# Replacements in a minibinder against a sponge SWIRM domain protein

The starting design is a 74-residue minibinder: NKLAMVRLIKRILRKMKAKYSDMALKYDDLYARGGHSPEAFAIAEAAFAIHETIGDMLEILDMIERDLEEEANQ

Its target is a SWIRM domain-containing protein from Amphimedon queenslandica: MCSTGKTKYSLTPLNITYSPGVEQLDHEEKQICSVHRILPDVYLHCKGVMIAESRKCGGKLRLMDARKLCRIDVNKTRKIYNHLVSKKLVQPPS

Computed backbone of the complex, before any changes:
């Protein structure tokens, strides 16, 4: 069996066991943070600002506005946003 | 040298990533507001995928750069 040299430069799920805020995440949110390499406290901040902003507009929020609010990478913003949409905490524009 | 090359590649990839971020957001918004055009959806999804791939490349290059910096300090 080969050594682990083939995995030296690879992306692995983030170990969030001891990360600040992890205790406030449910199972799904822990999976999102781990798989997509988002720190729990960053996730919680982004979730909070997205929900708060959507309440100003009848529950609706554009992804482009979510990205500006979170000031993190757009692909990570999208993962959080899509999760909130799936849970009906935020609605896409229509 | 190797470190300079890695840093050059990262600069190029960051510029490309920004272009695809703008493209992804533009066409995602057009899809959402514009009657859910299959064409806008396809463009947005392609742009998100390209952007995510470039982001993964940058993360890997960060790891390589750090190793090269450590080697340079020995």

All structures and binding outcomes here are computed predictions, not measurements.

Two binder helices face the target. On helix 1, Leu25 rests against target Leu63, Met64, Arg67 and Val74. Helix 2 runs from Glu45, Phe48 and Glu52, beside helical parts of the target, to Asp67, beside the target loop carrying Lys8, Tyr9 and Leu11. Each mutant is compared with the parent sequence, the best design so far.

## 1. Leu25→Pro

Modelled with the target, Leu25→Pro appears to bind far more weakly. Proline keeps target Met64 and Val74 but loses Leu63 and Arg67. Lacking a backbone NH, it probably also disturbs helix 1.

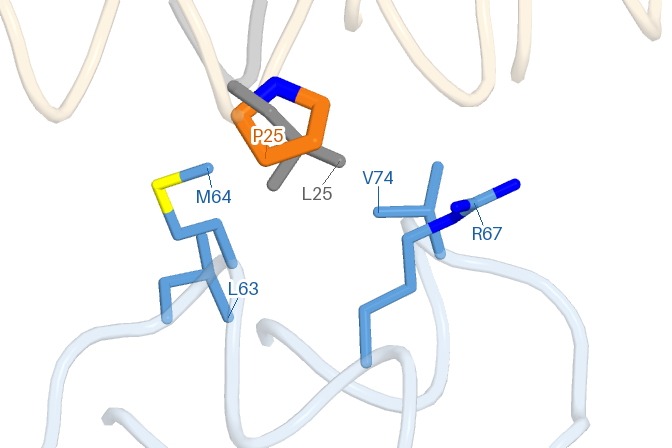
Leu25→Pro, with the old side chain gray, the new one orange, and target Leu63, Met64, Arg67 and Val74 blue. In every panel, a dashed line is a polar contact in that particular model; the description keeps to bonds found in a majority of the models.

## 2. Ala32→Met and Asp67→Leu

For Ala32→Met with Asp67→Leu, the binding prediction is unfavorable. On helix 1, alanine rests on target Pro93, whereas methionine only grazes that loop. Leucine gives up aspartate's salt bridge to target Lys8 and hydrogen bond to Tyr9, and binder Met63 and Ile64 also leave that tyrosine.

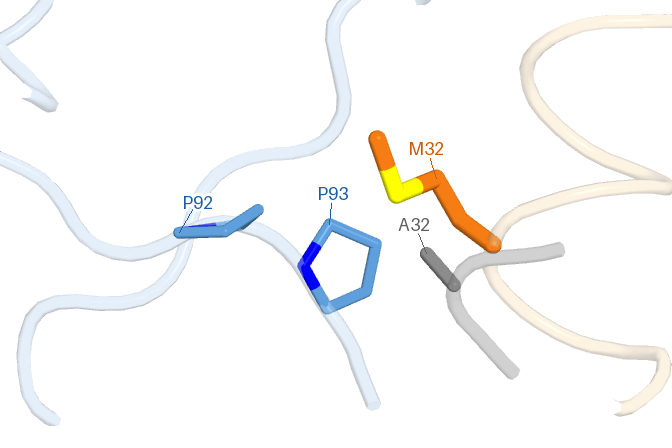
Ala32→Met beside target Pro92 and Pro93.

## 3. Glu52→Tyr and Ile64→Lys

Set against the parent sequence, Glu52→Tyr with Ile64→Lys has far inferior predicted binding. No reliable pose emerges. Removing the glutamate's salt bridge to target Lys79 could be responsible, as could putting a charge where isoleucine meets target Tyr9.

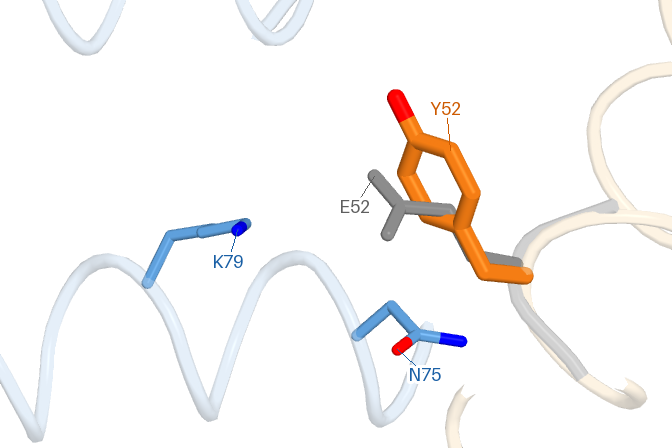
Glu52→Tyr with target Asn75 and Lys79.

## 4. Ile64→Met

The modelled complex bearing Ile64→Met is likely about as tight as with the parent sequence, which stays. Both side chains lie against target Tyr9, suggesting that this helix 2 site accepts another flexible or branched hydrophobic residue of similar size.

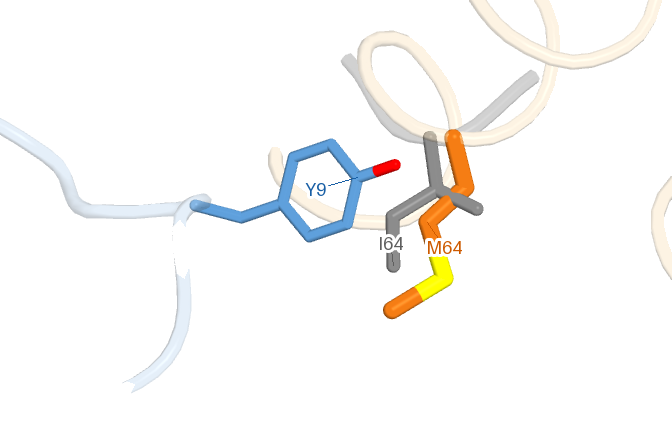
Ile64→Met beside target Tyr9.

## 5. Glu45→Asp and Asp67→Gln

The mutant with Glu45→Asp and Asp67→Gln is modelled as a weaker binder. The shorter acid at 45 still pairs with target Arg78, but glutamine holds neither target Lys8 nor Tyr9. That makes position 67 the likelier cause, although neither replacement is tested alone.

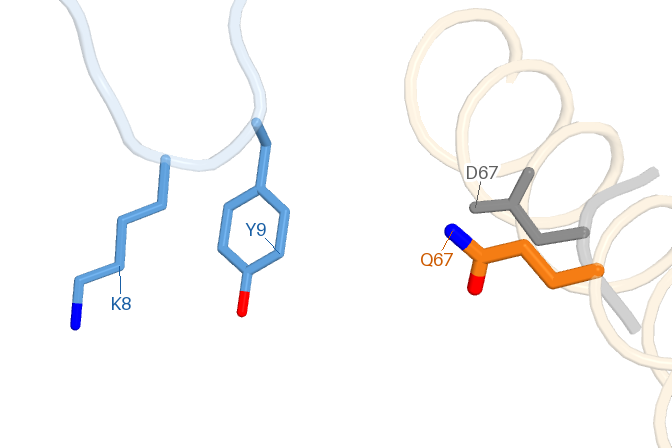
Asp67→Gln with target Lys8 and Tyr9.

## 6. Glu45→Ile and Glu52→Met

For Glu45→Ile with Glu52→Met, the computed verdict on binding is strongly unfavorable. The binder cannot be placed with confidence. Both replacements remove helix 2 acids, plausibly leaving target Arg78 and Lys79 without charge partners.

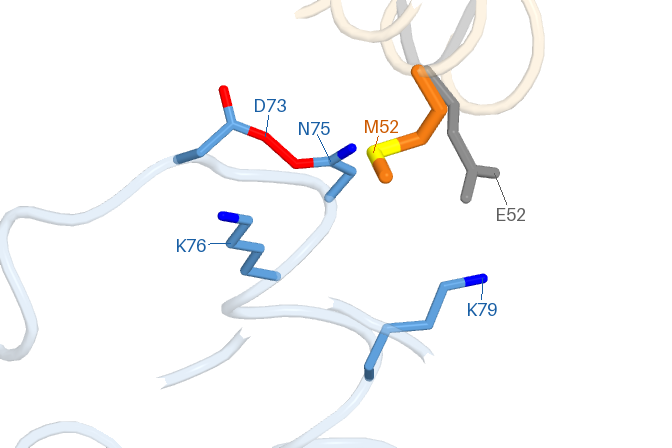
Glu52→Met laid onto the parent sequence's pose, with target Asp73, Asn75, Lys76 and Lys79.

## 7. Leu25→Phe

Compared with the parent sequence, Leu25→Phe gives inferior predicted binding. The ring touches the same target residues as leucine, and binder Ser21 gains a hydrogen bond to target Arg67, so the contacts do not explain the decline. Leucine's shape may simply fit better.

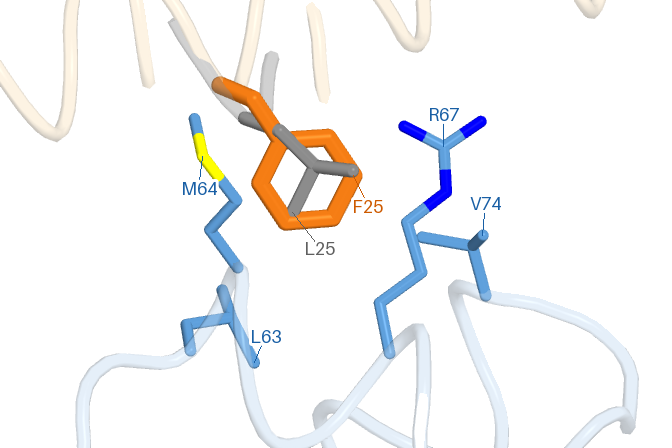
Leu25→Phe among target Leu63, Met64, Arg67 and Val74.

## 8. Ala32→Tyr

The complex bearing Ala32→Tyr is predicted to be tighter, and this mutant becomes the parent sequence. Alanine reaches only target Pro93, while tyrosine covers Pro92 too. Aromatic rings stack well against proline, which may explain the gain.

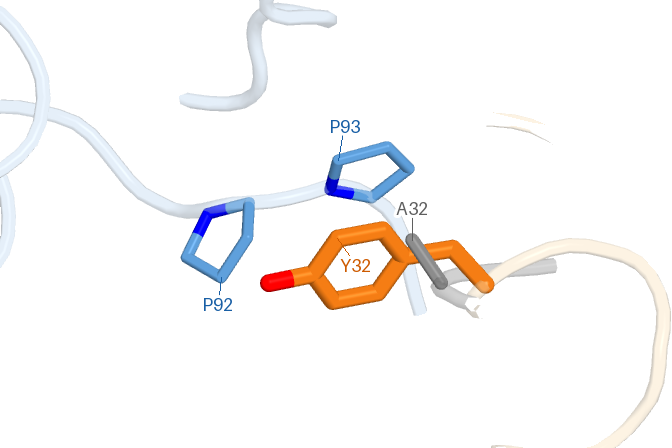
Ala32→Tyr beside target Pro92 and Pro93.

## 9. Asp29→Phe and Ile60→Leu

In the model, Asp29→Phe with Ile60→Leu seems to weaken binding. On helix 1, phenylalanine touches target Arg62 and Met64 but forfeits aspartate's salt bridge to that arginine. On helix 2, leucine extends contact from target Leu11 to Tyr9 and Ser10, and binder Asp56 pairs with target Arg37. The lost bridge may outweigh these additions.

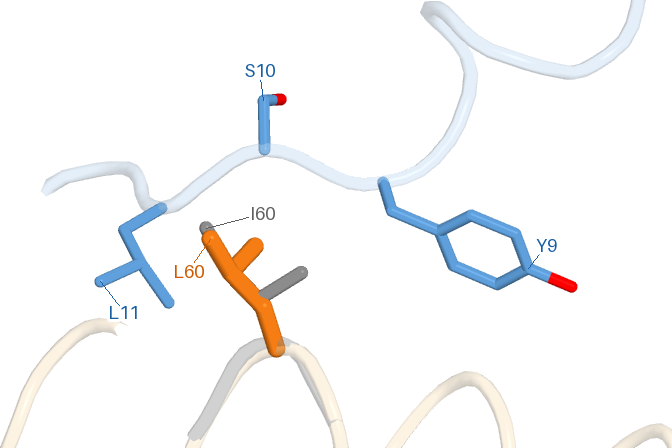
Ile60→Leu with target Tyr9, Ser10 and Leu11.

## 10. Leu25→Lys and Asp56→Gln

For Leu25→Lys with Asp56→Gln, the binding prediction is very unfavorable. There is no dependable pose to inspect. Lysine probably suits the largely hydrophobic patch beside target Arg67 poorly, though changing the aspartate that lies against target Leu11 may contribute.

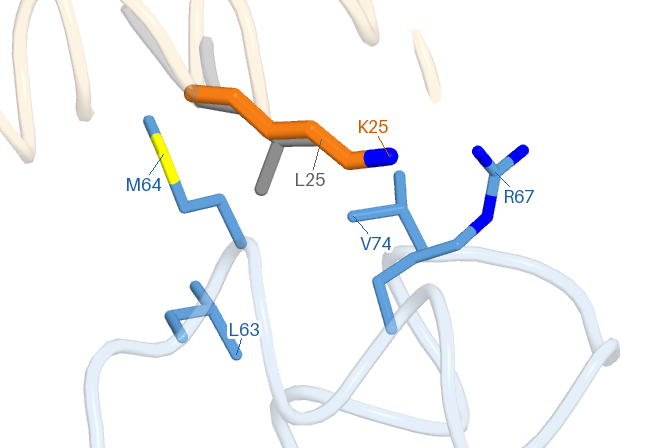
Leu25→Lys laid onto the parent sequence's pose, with target Leu63, Met64, Arg67 and Val74.

## 11. Leu25→Asp and Glu45→His

Against the parent sequence, Leu25→Asp with Glu45→His shows far inferior computed binding. Its placement is uncertain. Burying an acid against target Leu63 and Val74 would be costly, and mostly neutral histidine is a poor substitute for glutamate opposite target Arg78.

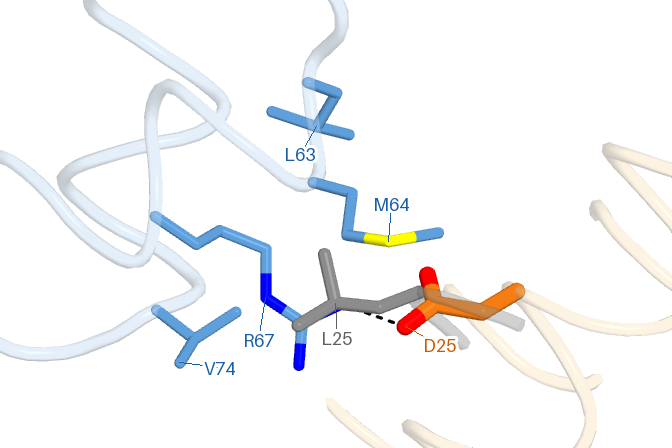
Leu25→Asp with target Leu63, Met64, Arg67 and Val74.

## 12. Tyr32→Glu and Glu59→Asp

With Tyr32→Glu and Glu59→Asp, the complex is expected to be about equally tight, so the parent sequence stays. Glutamate keeps target Pro93 but loses Pro92, while aspartate on helix 2 retains target Leu11 and the salt bridge to Arg37. New links from binder Phe48 to target Asn75 and binder Asp56 to target Arg37 may offset losing the ring.

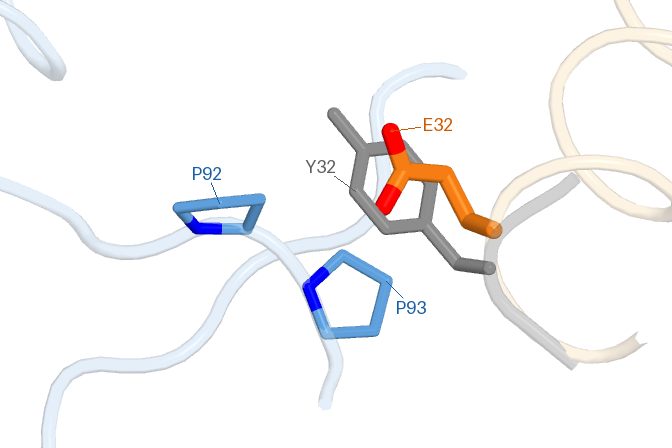
Tyr32→Glu beside target Pro92 and Pro93.

## 13. Glu39→Lys

The Glu39→Lys mutant, as modelled, seems no different as a binder and is not kept. Neither side chain at this helix 2 position steadily touches the target, which presumably explains why reversing the charge matters little.

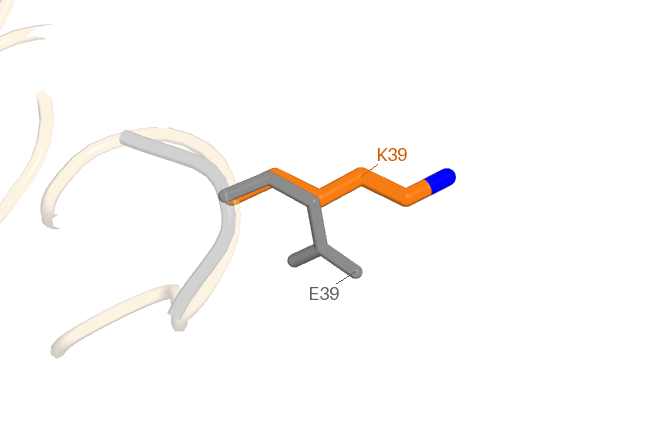
Glu39→Lys, with no target residue near enough to draw.

## 14. Ile43→Lys and Glu59→Thr

For Ile43→Lys with Glu59→Thr, the binding prediction is favorable, and both enter the parent sequence. Position 43, on helix 2, has no lasting target contact before or after. Threonine keeps target Leu11 but drops the Arg37 salt bridge. Binder Ser21 and Phe48 now meet target Val74, and Phe48 gains a backbone hydrogen bond with target Asn75. The binder may be seated better, but neither replacement can be credited alone.

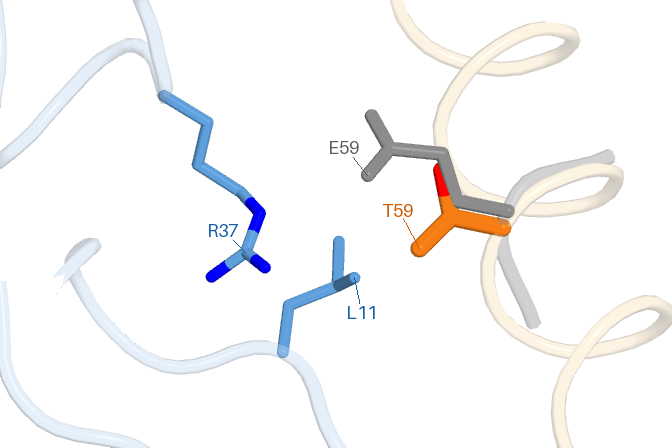
Glu59→Thr with target Leu11 and Arg37.

## 15. Phe48→Gln and Ile64→Phe

Relative to the parent sequence, Phe48→Gln with Ile64→Phe has far inferior predicted binding. No convincing pose results. Glutamine removes the ring lying against target Leu63, Val74 and Arg78, while phenylalanine at 64 might crowd target Tyr9.

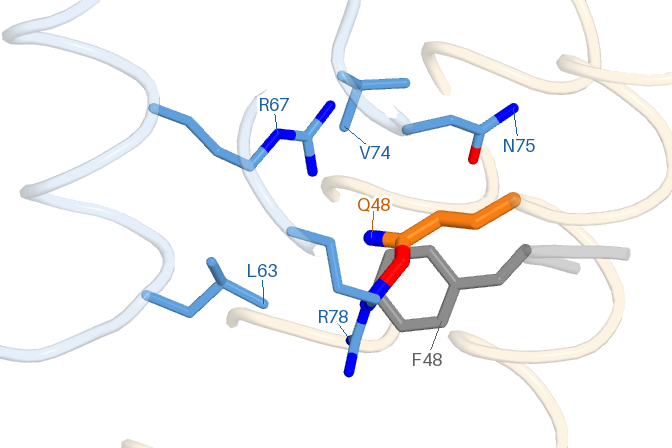
Phe48→Gln with target Leu63, Arg67, Val74, Asn75 and Arg78.

## 16. Leu25→Ala and Phe48→Tyr

The modelled complex bearing Leu25→Ala and Phe48→Tyr is likely much looser. Tyrosine preserves phenylalanine's contacts and adds a hydrogen bond to target Arg67. Alanine merely brushes that arginine, and binder Asp28 and Asp29 lose their respective links to target Leu63 and Arg62. Lost helix 1 packing is the more plausible cause.

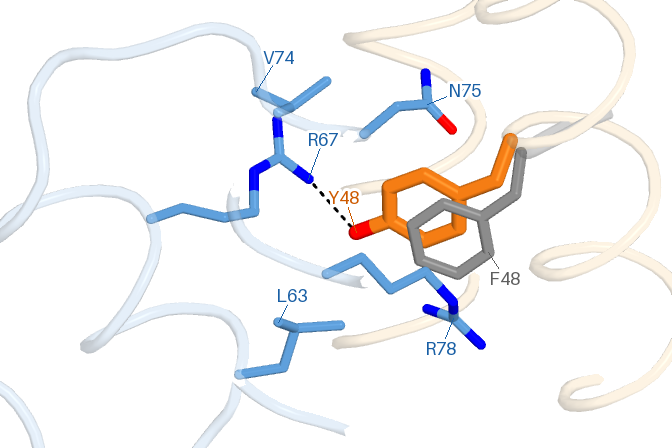
Phe48→Tyr with target Leu63, Arg67, Val74, Asn75 and Arg78.

## 17. Tyr32→Gln and Asp67→Glu

Modelled with the target, Tyr32→Gln with Asp67→Glu looks like a weaker binder. Glutamine only skims the target prolines that tyrosine covers. Glutamate keeps the hydrogen bond to target Tyr9 but, despite its charge, loses the Lys8 salt bridge. Either loss could matter.

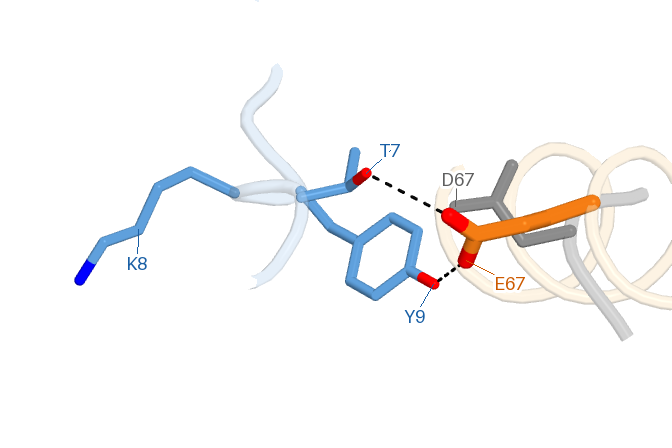
Asp67→Glu with target Thr7, Lys8 and Tyr9.

## 18. Glu39→Lys and His51→Asn

For Glu39→Lys with His51→Asn, the computed verdict on binding is favorable, and both are carried forward. Lysine makes no steady target contact. Asparagine, on helix 2, sheds histidine's packing against target Asp73, Val74 and Asn75 but keeps the hydrogen bond to Asn75, which binder Glu52 touches again. The neutral result for Glu39→Lys on an earlier parent sequence points toward position 51, though the contacts do not clearly explain the gain.

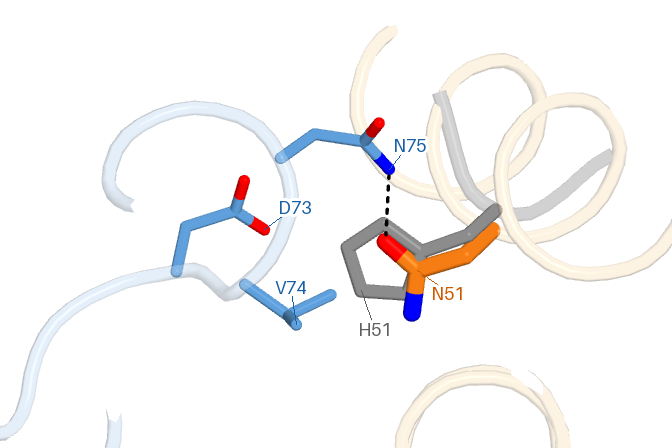
His51→Asn with target Asp73, Val74 and Asn75.

## What this target wants from a binder

The best design overall is: NKLAMVRLIKRILRKMKAKYSDMALKYDDLYYRGGHSPKAFAKAEAAFAINETIGDMLTILDMIERDLEEEANQ

It carries Ala32→Tyr, Glu39→Lys, Ile43→Lys, His51→Asn and Glu59→Thr. It is predicted to bind far better than the starting design, with a confidently modelled interface.

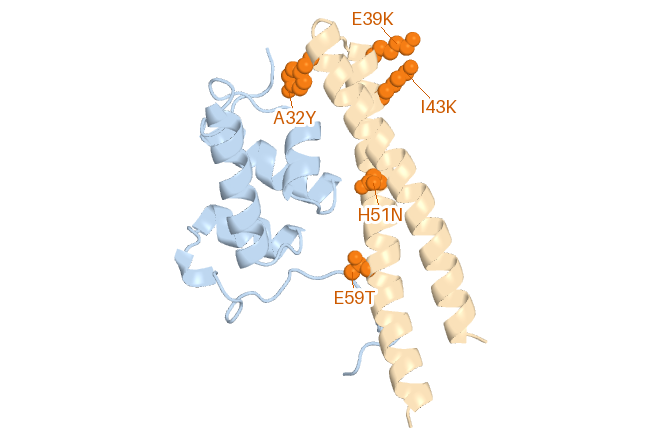
The final complex, with the target pale blue, the binder pale orange and side chains that differ from the start as orange spheres.

The predictions favor a hydrophobic center, with binder Leu25 and Phe48 against the surface around target Leu63. Around it they favor acids facing target bases: Asp29 with Arg62, Glu45 with Arg78, Glu52 with Lys79 and Asp67 with Lys8. Apart from Leu25, this evidence comes from paired replacements.

Elsewhere on the binder, they favor tyrosine at 32 over the target's prolines and accept isoleucine or methionine at 64. Compact polar residues suit 51 and 59, and a salt bridge to target Arg37 appears dispensable.

The predictions argue against proline, charge or a change of size at binder position 25, against removing the ring at 48, and against neutralizing the acids at 29, 45, 52 and 67. Extra contacts alone do not reliably improve predicted binding.